Side-chain swaps in a minibinder for an acyl carrier protein

The target was an acyl carrier protein from Streptomycetaceae, possibly one domain of a longer chain.

Target sequence: MRHLAGTAAQALVQRVARLLEIPEDQIDHRRPLRDLGLNSLMATQLRAELCSDWGLDVSAGRLLGPDSLHRILATIA

Starting binder, 90 residues: MKLRKVTIKVIGHKGKKREFIALVPKSVSKKQLKKMIKILKKVYKYLLEDLKRDKESDSFINEIMAATEPDMAEALYLLNVNEENYSFLQ

A model of the two together, with the target as the first chain:
């Protein structure tokens, strides 16, 4: 269901924005999360939140690797 | 601001011992510092375990773990000033 997939993607973006302390609409989806300032502490917290609240298991290698946020979001859609 | 140098010891990829140095305000109590170091060791361990579970190549694991080393100084700072953002790790 697109609504459910969009909800999970929206949750990831919202959590990233909170951890980075920037407005959600300022997040450039063309960049890897690490280039936006996401570090290993933030990534580990993010994974725990997504698992607990959404049942999602987003790989650490994808969150901290070279893929753009756009590509990461496509994998959970 | 007065800082204290802290050495954090972990077990890295393939059992290799690693050390990271971070600077933390001297105003942070030794009890709080010990708690924060424990959290950082958990973060390091969980990240390594996830990469191994996903069957990432040795080259990629080494790359990610090496990039994580400078993160530890920033992570200690974030835990000190934004503790509430990391509740799942405590």
């Amino acid at each position: 269901m697109r609504h459910l997939a969009g909800t999970a993607a929206q949750a990831l973006v919202q959590r990233v924005a909170r951890l980075l302390e920037i407005p959600e609409d300022q997040i450039d989806h063309r960049r890897p999360l690490r280039d936006l300032g996401l570090n290993s502490l933030m990534a580990t917290q993010l994974r725990a939140e997504l698992c607990s609240d959404w049942g999602l298991d987003v790989s650490a290698g994808r969150l901290l690797g070279p893929d753009s946020l756009h590509r990461i979001l496509a994998t959970i859609a | 601001m007065k800082l204290r140098k802290v050495t954090i010891k972990v077990i890295g990829h393939k059992g290799k011992k690693r050390e990271f140095i971070a600077l933390v305000p001297k105003s942070v109590s030794k009890k709080q510092l010990k708690k924060m170091i424990k959290i950082l060791k958990k973060v390091y361990k969980y990240l390594l375990e996830d990469l191994k579970r996903d069957k990432e190549s040795d080259s990629f694991i080494n790359e990610i773990m090496a990039a994580t080393e400078p993160d530890m100084a920033e992570a200690l700072y974030l835990l000190n000033v934004n503790e509430e953002n990391y509740s799942f790790l405590q």

The target's site was mostly helical. Asn39 led into a helix bearing Ser40, Leu41, Thr44, Gln45, Arg47 and Ala48, with Arg34 on one flank and Ser59, Ala60, Gly61, Leu64 and Gly65 on another. The binder faced it with three helices. None of these binders was made or assayed, so all structures and binding effects are predictions. Each candidate was built from, and compared with, the best design so far, called the reference.

The first candidate changed alanine 67 to glutamine and aspartate 71 to leucine, both in the binder's second helix. Predicted binding improved. Ala67 had made a backbone hydrogen bond to the target's Arg34, whereas Gln67 lay against the target's Ser40 and bonded to its backbone. Leu71 gave up the aspartate's salt bridge to Arg34 and hydrogen bond to Ser40, resting on Asn39 and Leu41. The whole binder also shifted, so neither swap could be credited alone. Both entered the reference.

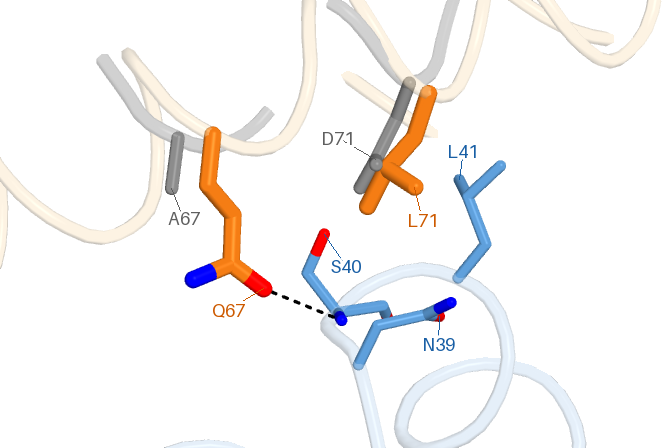
Alanine 67 to glutamine and aspartate 71 to leucine near the target's Asn39, Ser40 and Leu41, with the old binder laid onto the new pose, old side chains gray, new ones orange and target residues blue. In every panel, a dashed line is a polar contact in that particular model; a bond that most other predictions lack is treated as absent in the text.

Changing leucine 71 back to aspartate, with tyrosine 86 to tryptophan in the third helix, was predicted to boost binding. Asp71 regained the salt bridge to the target's Arg34 and hydrogen-bonded to the backbone and side chain of Ser40. Tyr86 had been touching only the target's Gln45, while the broader tryptophan also covered Leu41 and Thr44. Either swap could have helped, and this candidate became the reference.

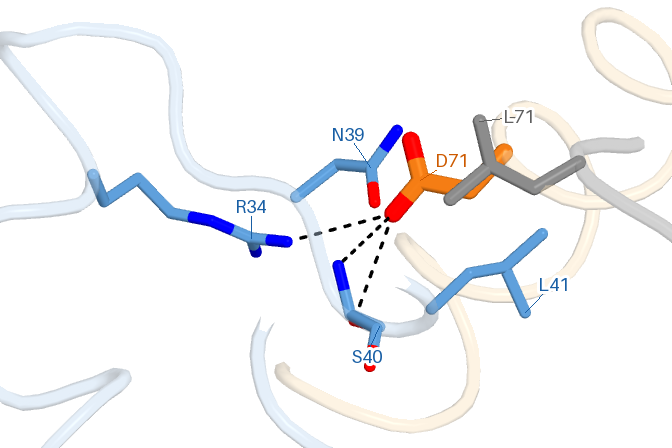
Leucine 71 to aspartate, with the target's Arg34, Asn39, Ser40 and Leu41.

Aspartate 50 to phenylalanine, in the first helix, was paired with aspartate 71 to leucine. Predicted binding was sharply reduced, and the binder could not be placed reliably. The swaps removed the carboxylates that had paired with the target's Arg47 and Arg34. Since Leu71 had been tolerated earlier, position 50 or the combination seemed the likelier cause.

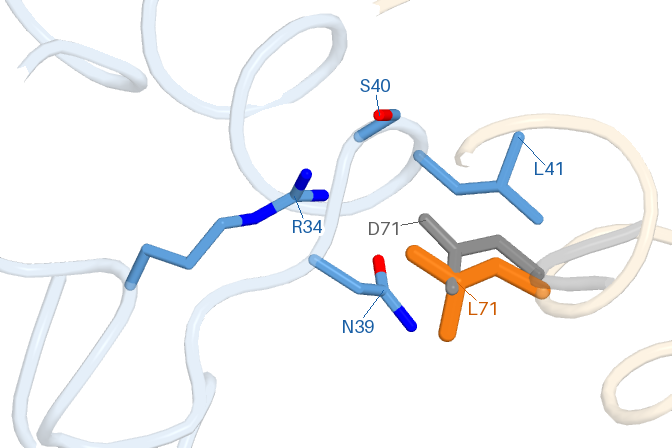
Aspartate 71 to leucine, laid onto the reference pose near the target's Arg34, Asn39, Ser40 and Leu41.

Tryptophan 86 to isoleucine, on its own, reduced predicted binding. The indole had spread across the target's Leu41, Thr44 and Gln45, but isoleucine kept no lasting contact. Being hydrophobic was apparently not enough here without the ring's reach.

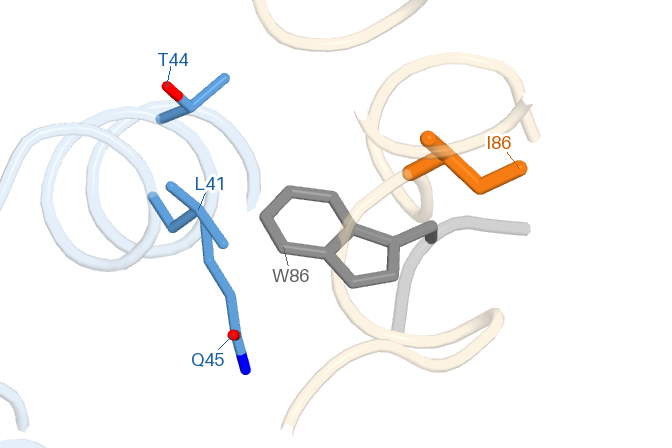
Tryptophan 86 to isoleucine, with the target's Leu41, Thr44 and Gln45.

Valine 43 to leucine in the first helix, together with phenylalanine 88 to valine in the third, was predicted to diminish binding greatly. Leu43 met the target's Leu41 and Thr44 just as valine had, but Val88 only grazed Ala48, where the phenyl ring had rested. The binder's Tyr46 also left Thr44. Both lost coverage and repacking around the longer leucine were plausible causes.

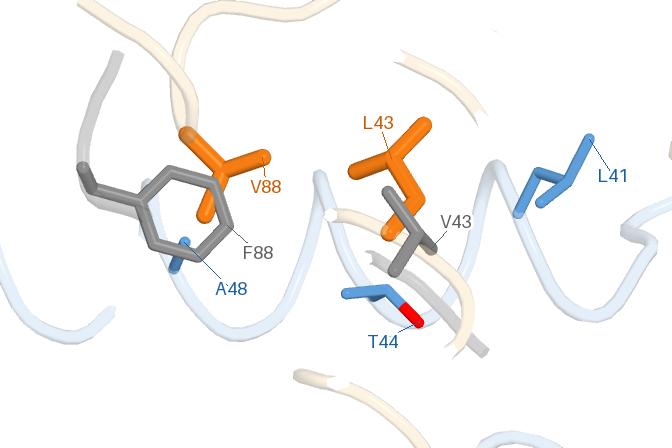
Valine 43 to leucine and phenylalanine 88 to valine, with the target's Leu41, Thr44 and Ala48.

With leucine 51 to glutamate in the first helix, predicted binding fell steeply, and no dependable bound arrangement emerged. Leu51 had only brushed the target's Ala60 and Gly61, so direct contacts explained little. The leucine may have supported the binder's own fold, a role poorly suited to a charged group.

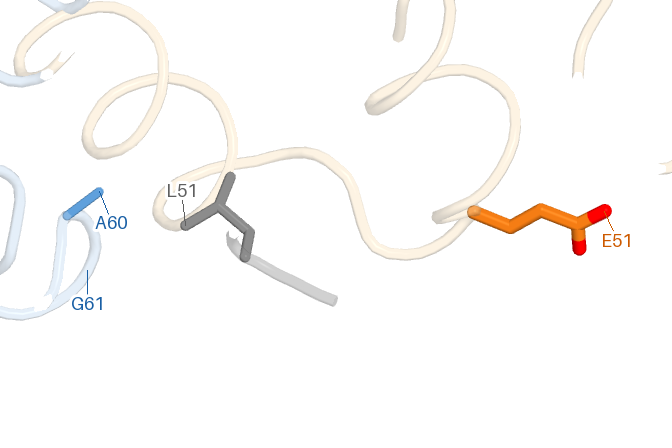
Leucine 51 to glutamate, laid onto the reference pose near the target's Ala60 and Gly61.

The next candidate combined aspartate 50 to leucine with isoleucine 64 to phenylalanine in the second helix. Predicted binding was much reduced. Leu50 still lay against the target's Arg47 but could form no salt bridge. Phe64 added the target's Ser40 and Ala60 to the existing contact with Leu64, while the binder shifted and lost packing elsewhere. The missing charge, crowding by the ring, or both may have been responsible.

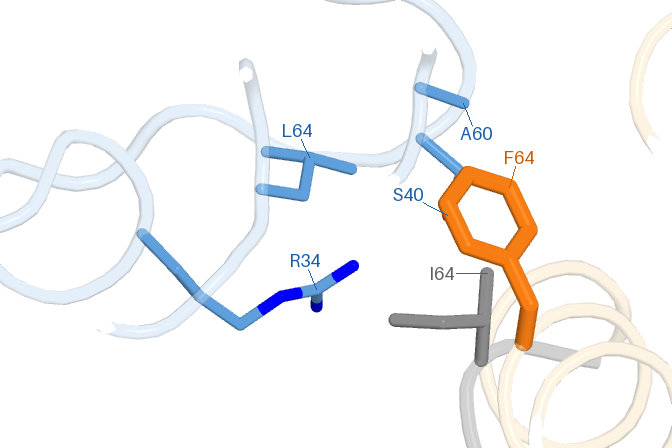
Isoleucine 64 to phenylalanine, with the target's Arg34, Ser40, Ala60 and Leu64.

Aspartate 71 to glutamate and tryptophan 86 to asparagine were together predicted to diminish binding severely. Glu71 kept the hydrogen bonds to the target's Ser40 but lost the salt bridge to Arg34. Small, polar Asn86 no longer held Leu41, Thr44 or Gln45. That echoed Ile86, although the glutamate's share could not be separated.

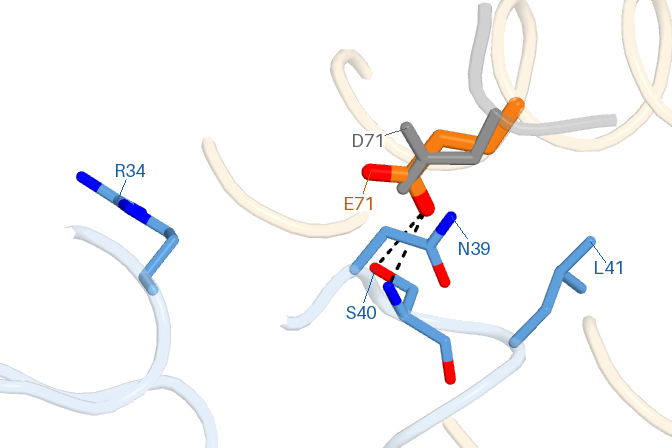
Aspartate 71 to glutamate, with the target's Arg34, Asn39, Ser40 and Leu41.

Isoleucine 64 to valine left predicted binding essentially unchanged, and the reference stayed. Isoleucine had sat against the target's Leu64, while the shorter valine only skimmed it and Ser40. Close packing here evidently contributed little.

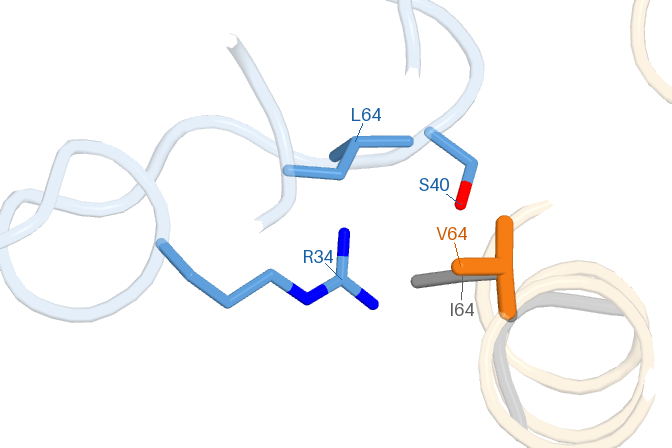
Isoleucine 64 to valine, with the target's Arg34, Ser40 and Leu64.

For aspartate 50 to arginine with phenylalanine 88 to tyrosine, predicted binding was greatly reduced. Arg50 found a salt bridge to the target's Asp57, but put a positive charge beside Arg47, where an attraction had been. Tyr88 preserved the ring's contact with the target's Ala48, making the charge reversal the more probable cause.

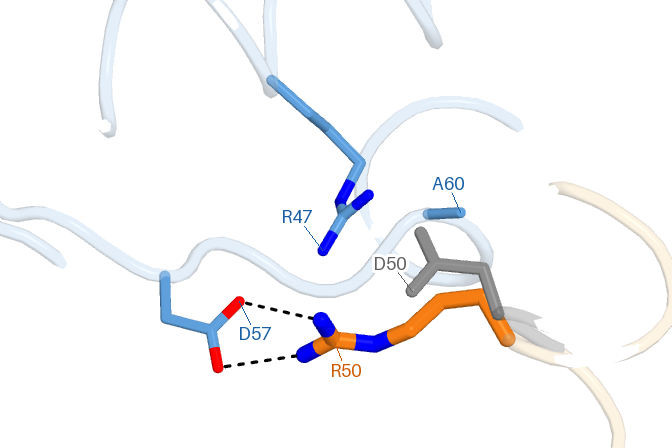
Aspartate 50 to arginine, with the target's Arg47, Asp57 and Ala60.

Valine 43 to isoleucine and aspartate 54 to lysine, both in the first helix, made little difference to predicted binding and were not kept. Ile43 retained the contacts with the target's Leu41 and Thr44. Lys54 stayed against Ser59 and exchanged a salt bridge with Arg47 for one with Asp57. This reversal may have been tolerable because the binder's Asp50 remained to pair with Arg47.

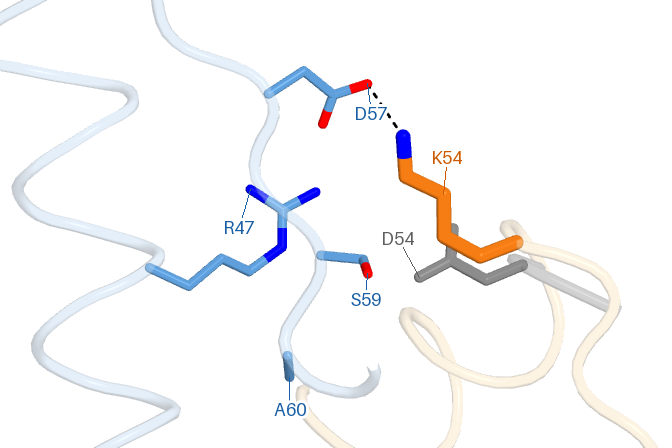
Aspartate 54 to lysine, with the target's Arg47, Asp57, Ser59 and Ala60.

Predicted binding was reduced by tryptophan 86 to leucine with serine 87 to asparagine. Leu86 reached the target's Gln45 but left Leu41 and Thr44, and neither residue at 87 engaged the target consistently. The loss of the broad ring again offered the simplest explanation.

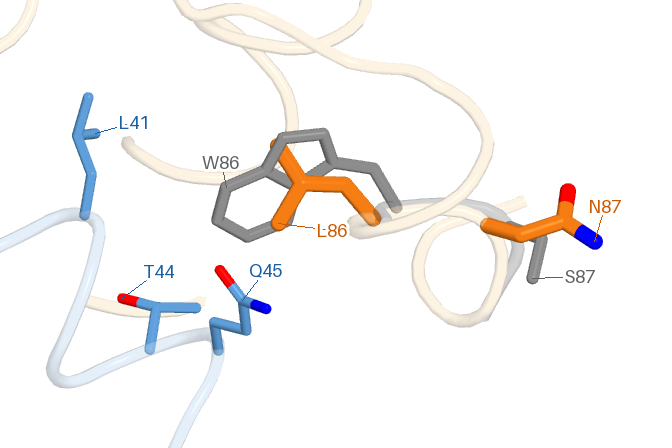
Tryptophan 86 to leucine and serine 87 to asparagine, with the target's Leu41, Thr44 and Gln45.

Leucine 51 to glycine, with methionine 72 to valine in the second helix, was predicted to diminish binding drastically and left the binder's placement uncertain. Both original residues had made only glancing contact, Leu51 with the target's Ala60 and Gly61, and Met72 with Leu41. Glycine removes side-chain packing and tends to loosen helices, which would fit a structural role for Leu51, though Val72 may have contributed.

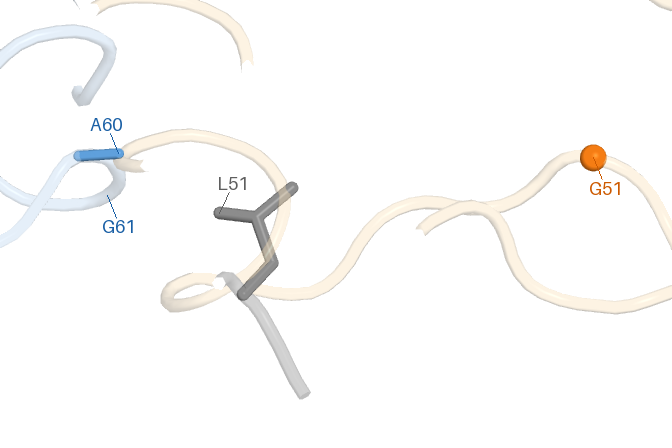
Leucine 51 to glycine, laid onto the reference pose near the target's Ala60 and Gly61.

Aspartate 71 to methionine, made alone, sharply reduced predicted binding. Methionine lay on the target's Asn39 and Leu41 but lost the Arg34 salt bridge and the Ser40 hydrogen bonds. The carboxylate seemed well matched to Ser40's hydroxyl and backbone amide at the start of a helix. Leu71 had made the same trade in the first candidate, but with a shifted pose and Tyr86, so the preference probably depended on context.

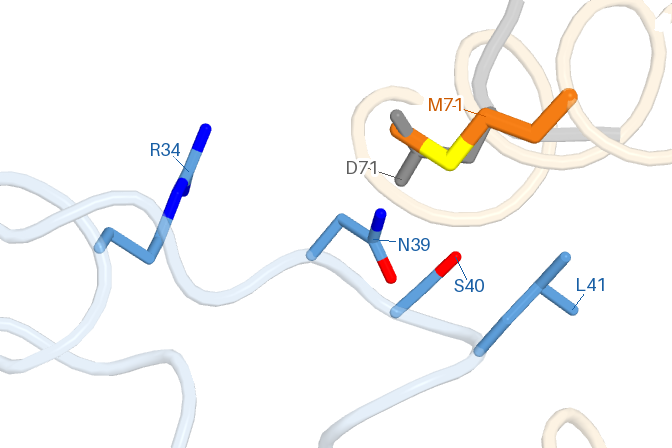
Aspartate 71 to methionine, with the target's Arg34, Asn39, Ser40 and Leu41.

The single swap aspartate 50 to glutamate improved predicted binding and was carried into the reference. Like aspartate, Glu50 lay against the target's Arg47 and formed a salt bridge. The binder's Leu40 and Val43 actually lost some packing, so the contacts did not explain the gain. The extra methylene may have eased the bridge's geometry, and glutamate generally suits helices better.

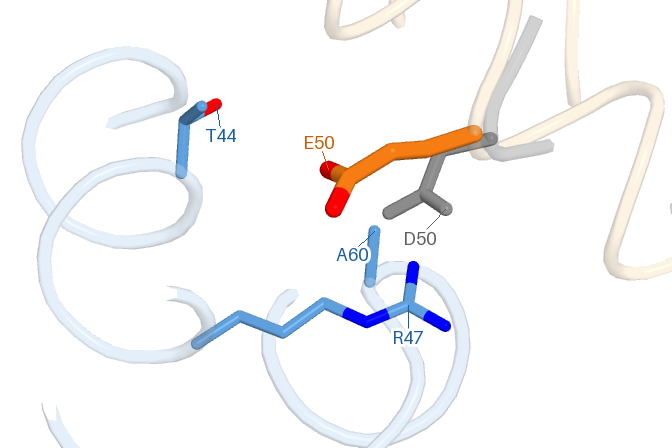
Aspartate 50 to glutamate, with the target's Thr44, Arg47 and Ala60.

Glutamate 56 to glutamine, in a binder loop, came with glutamine 67 to tryptophan. The pair was predicted to diminish binding. Position 56 stayed at the fringe near the target's Gly61, losing its charge and a faint touch on Ser59. Gln67 had by then no persistent contact, whereas Trp67 leaned on the target's Arg34. The added packing did not account for the decline, though the ring might have disturbed polar pairing around that arginine.

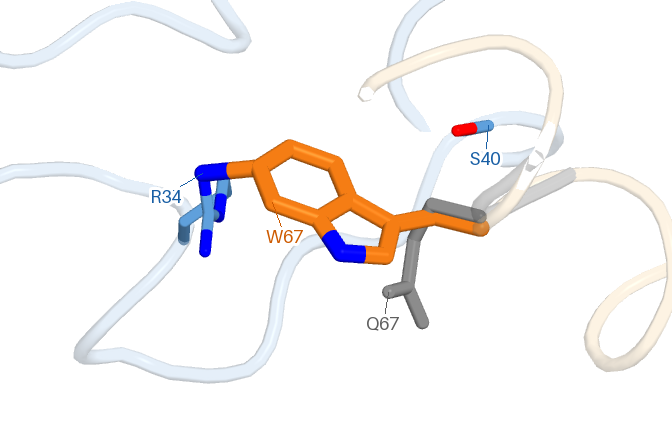
Glutamine 67 to tryptophan, with the target's Arg34 and Ser40.

Alanine 75 to glycine in the second helix, with asparagine 85 to serine in the third, reduced predicted binding. Gly75 lost alanine's light touch on the target's Leu41, while Ser85 made a backbone hydrogen bond to Gln45, which asparagine had merely brushed. A more flexible second helix may have outweighed that bond.

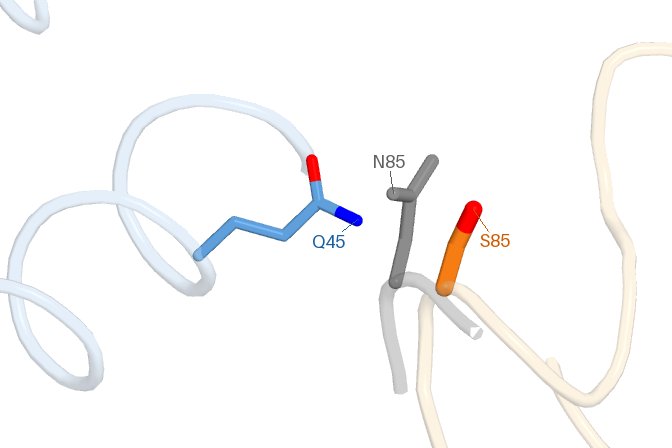
Asparagine 85 to serine, with the target's Gln45.

The best design overall was the Glu50 candidate, which differed from the start by aspartate 50 to glutamate, alanine 67 to glutamine and tyrosine 86 to tryptophan. Its predicted binding was greatly improved, and its interface was modelled with confidence.

Final binder: MKLRKVTIKVIGHKGKKREFIALVPKSVSKKQLKKMIKILKKVYKYLLEELKRDKESDSFINEIMAQTEPDMAEALYLLNVNEENWSFLQ

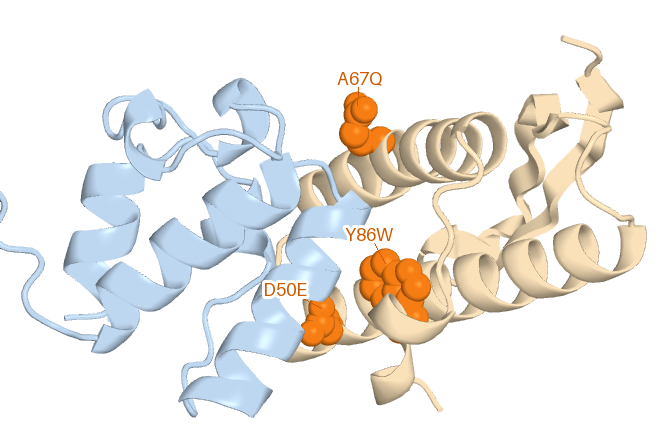
The whole final complex, with the target pale blue, the binder pale orange and side chains that differ from the start as orange spheres.

For this target, the predictions favored acidic anchors combined with broad aromatic packing. Binder position 50 did best as glutamate against the target's Arg47, with Asp54 alongside. Position 71 did best as aspartate, hydrogen-bonded to the target's Ser40 together with the binder's Thr68; in the final model, the salt bridge to Arg34 came from the binder's Glu63 instead. Position 86 favored tryptophan across the target's Leu41, Thr44 and Gln45. The binder's Phe88 on Ala48, Tyr46 on Thr44 and Phe60 on Gly61 supplied further packing.

The predictions argued against smaller side chains at 86, methionine at 71 and glutamate at 51, where leucine looked worth keeping despite its slight contact. On evidence from paired swaps only, they also disfavored hydrophobic or positive residues at 50, glycine within the helices and added bulk at 64 or 67. Valine at 64, and isoleucine at 43 together with lysine at 54, were tolerated without predicted gain.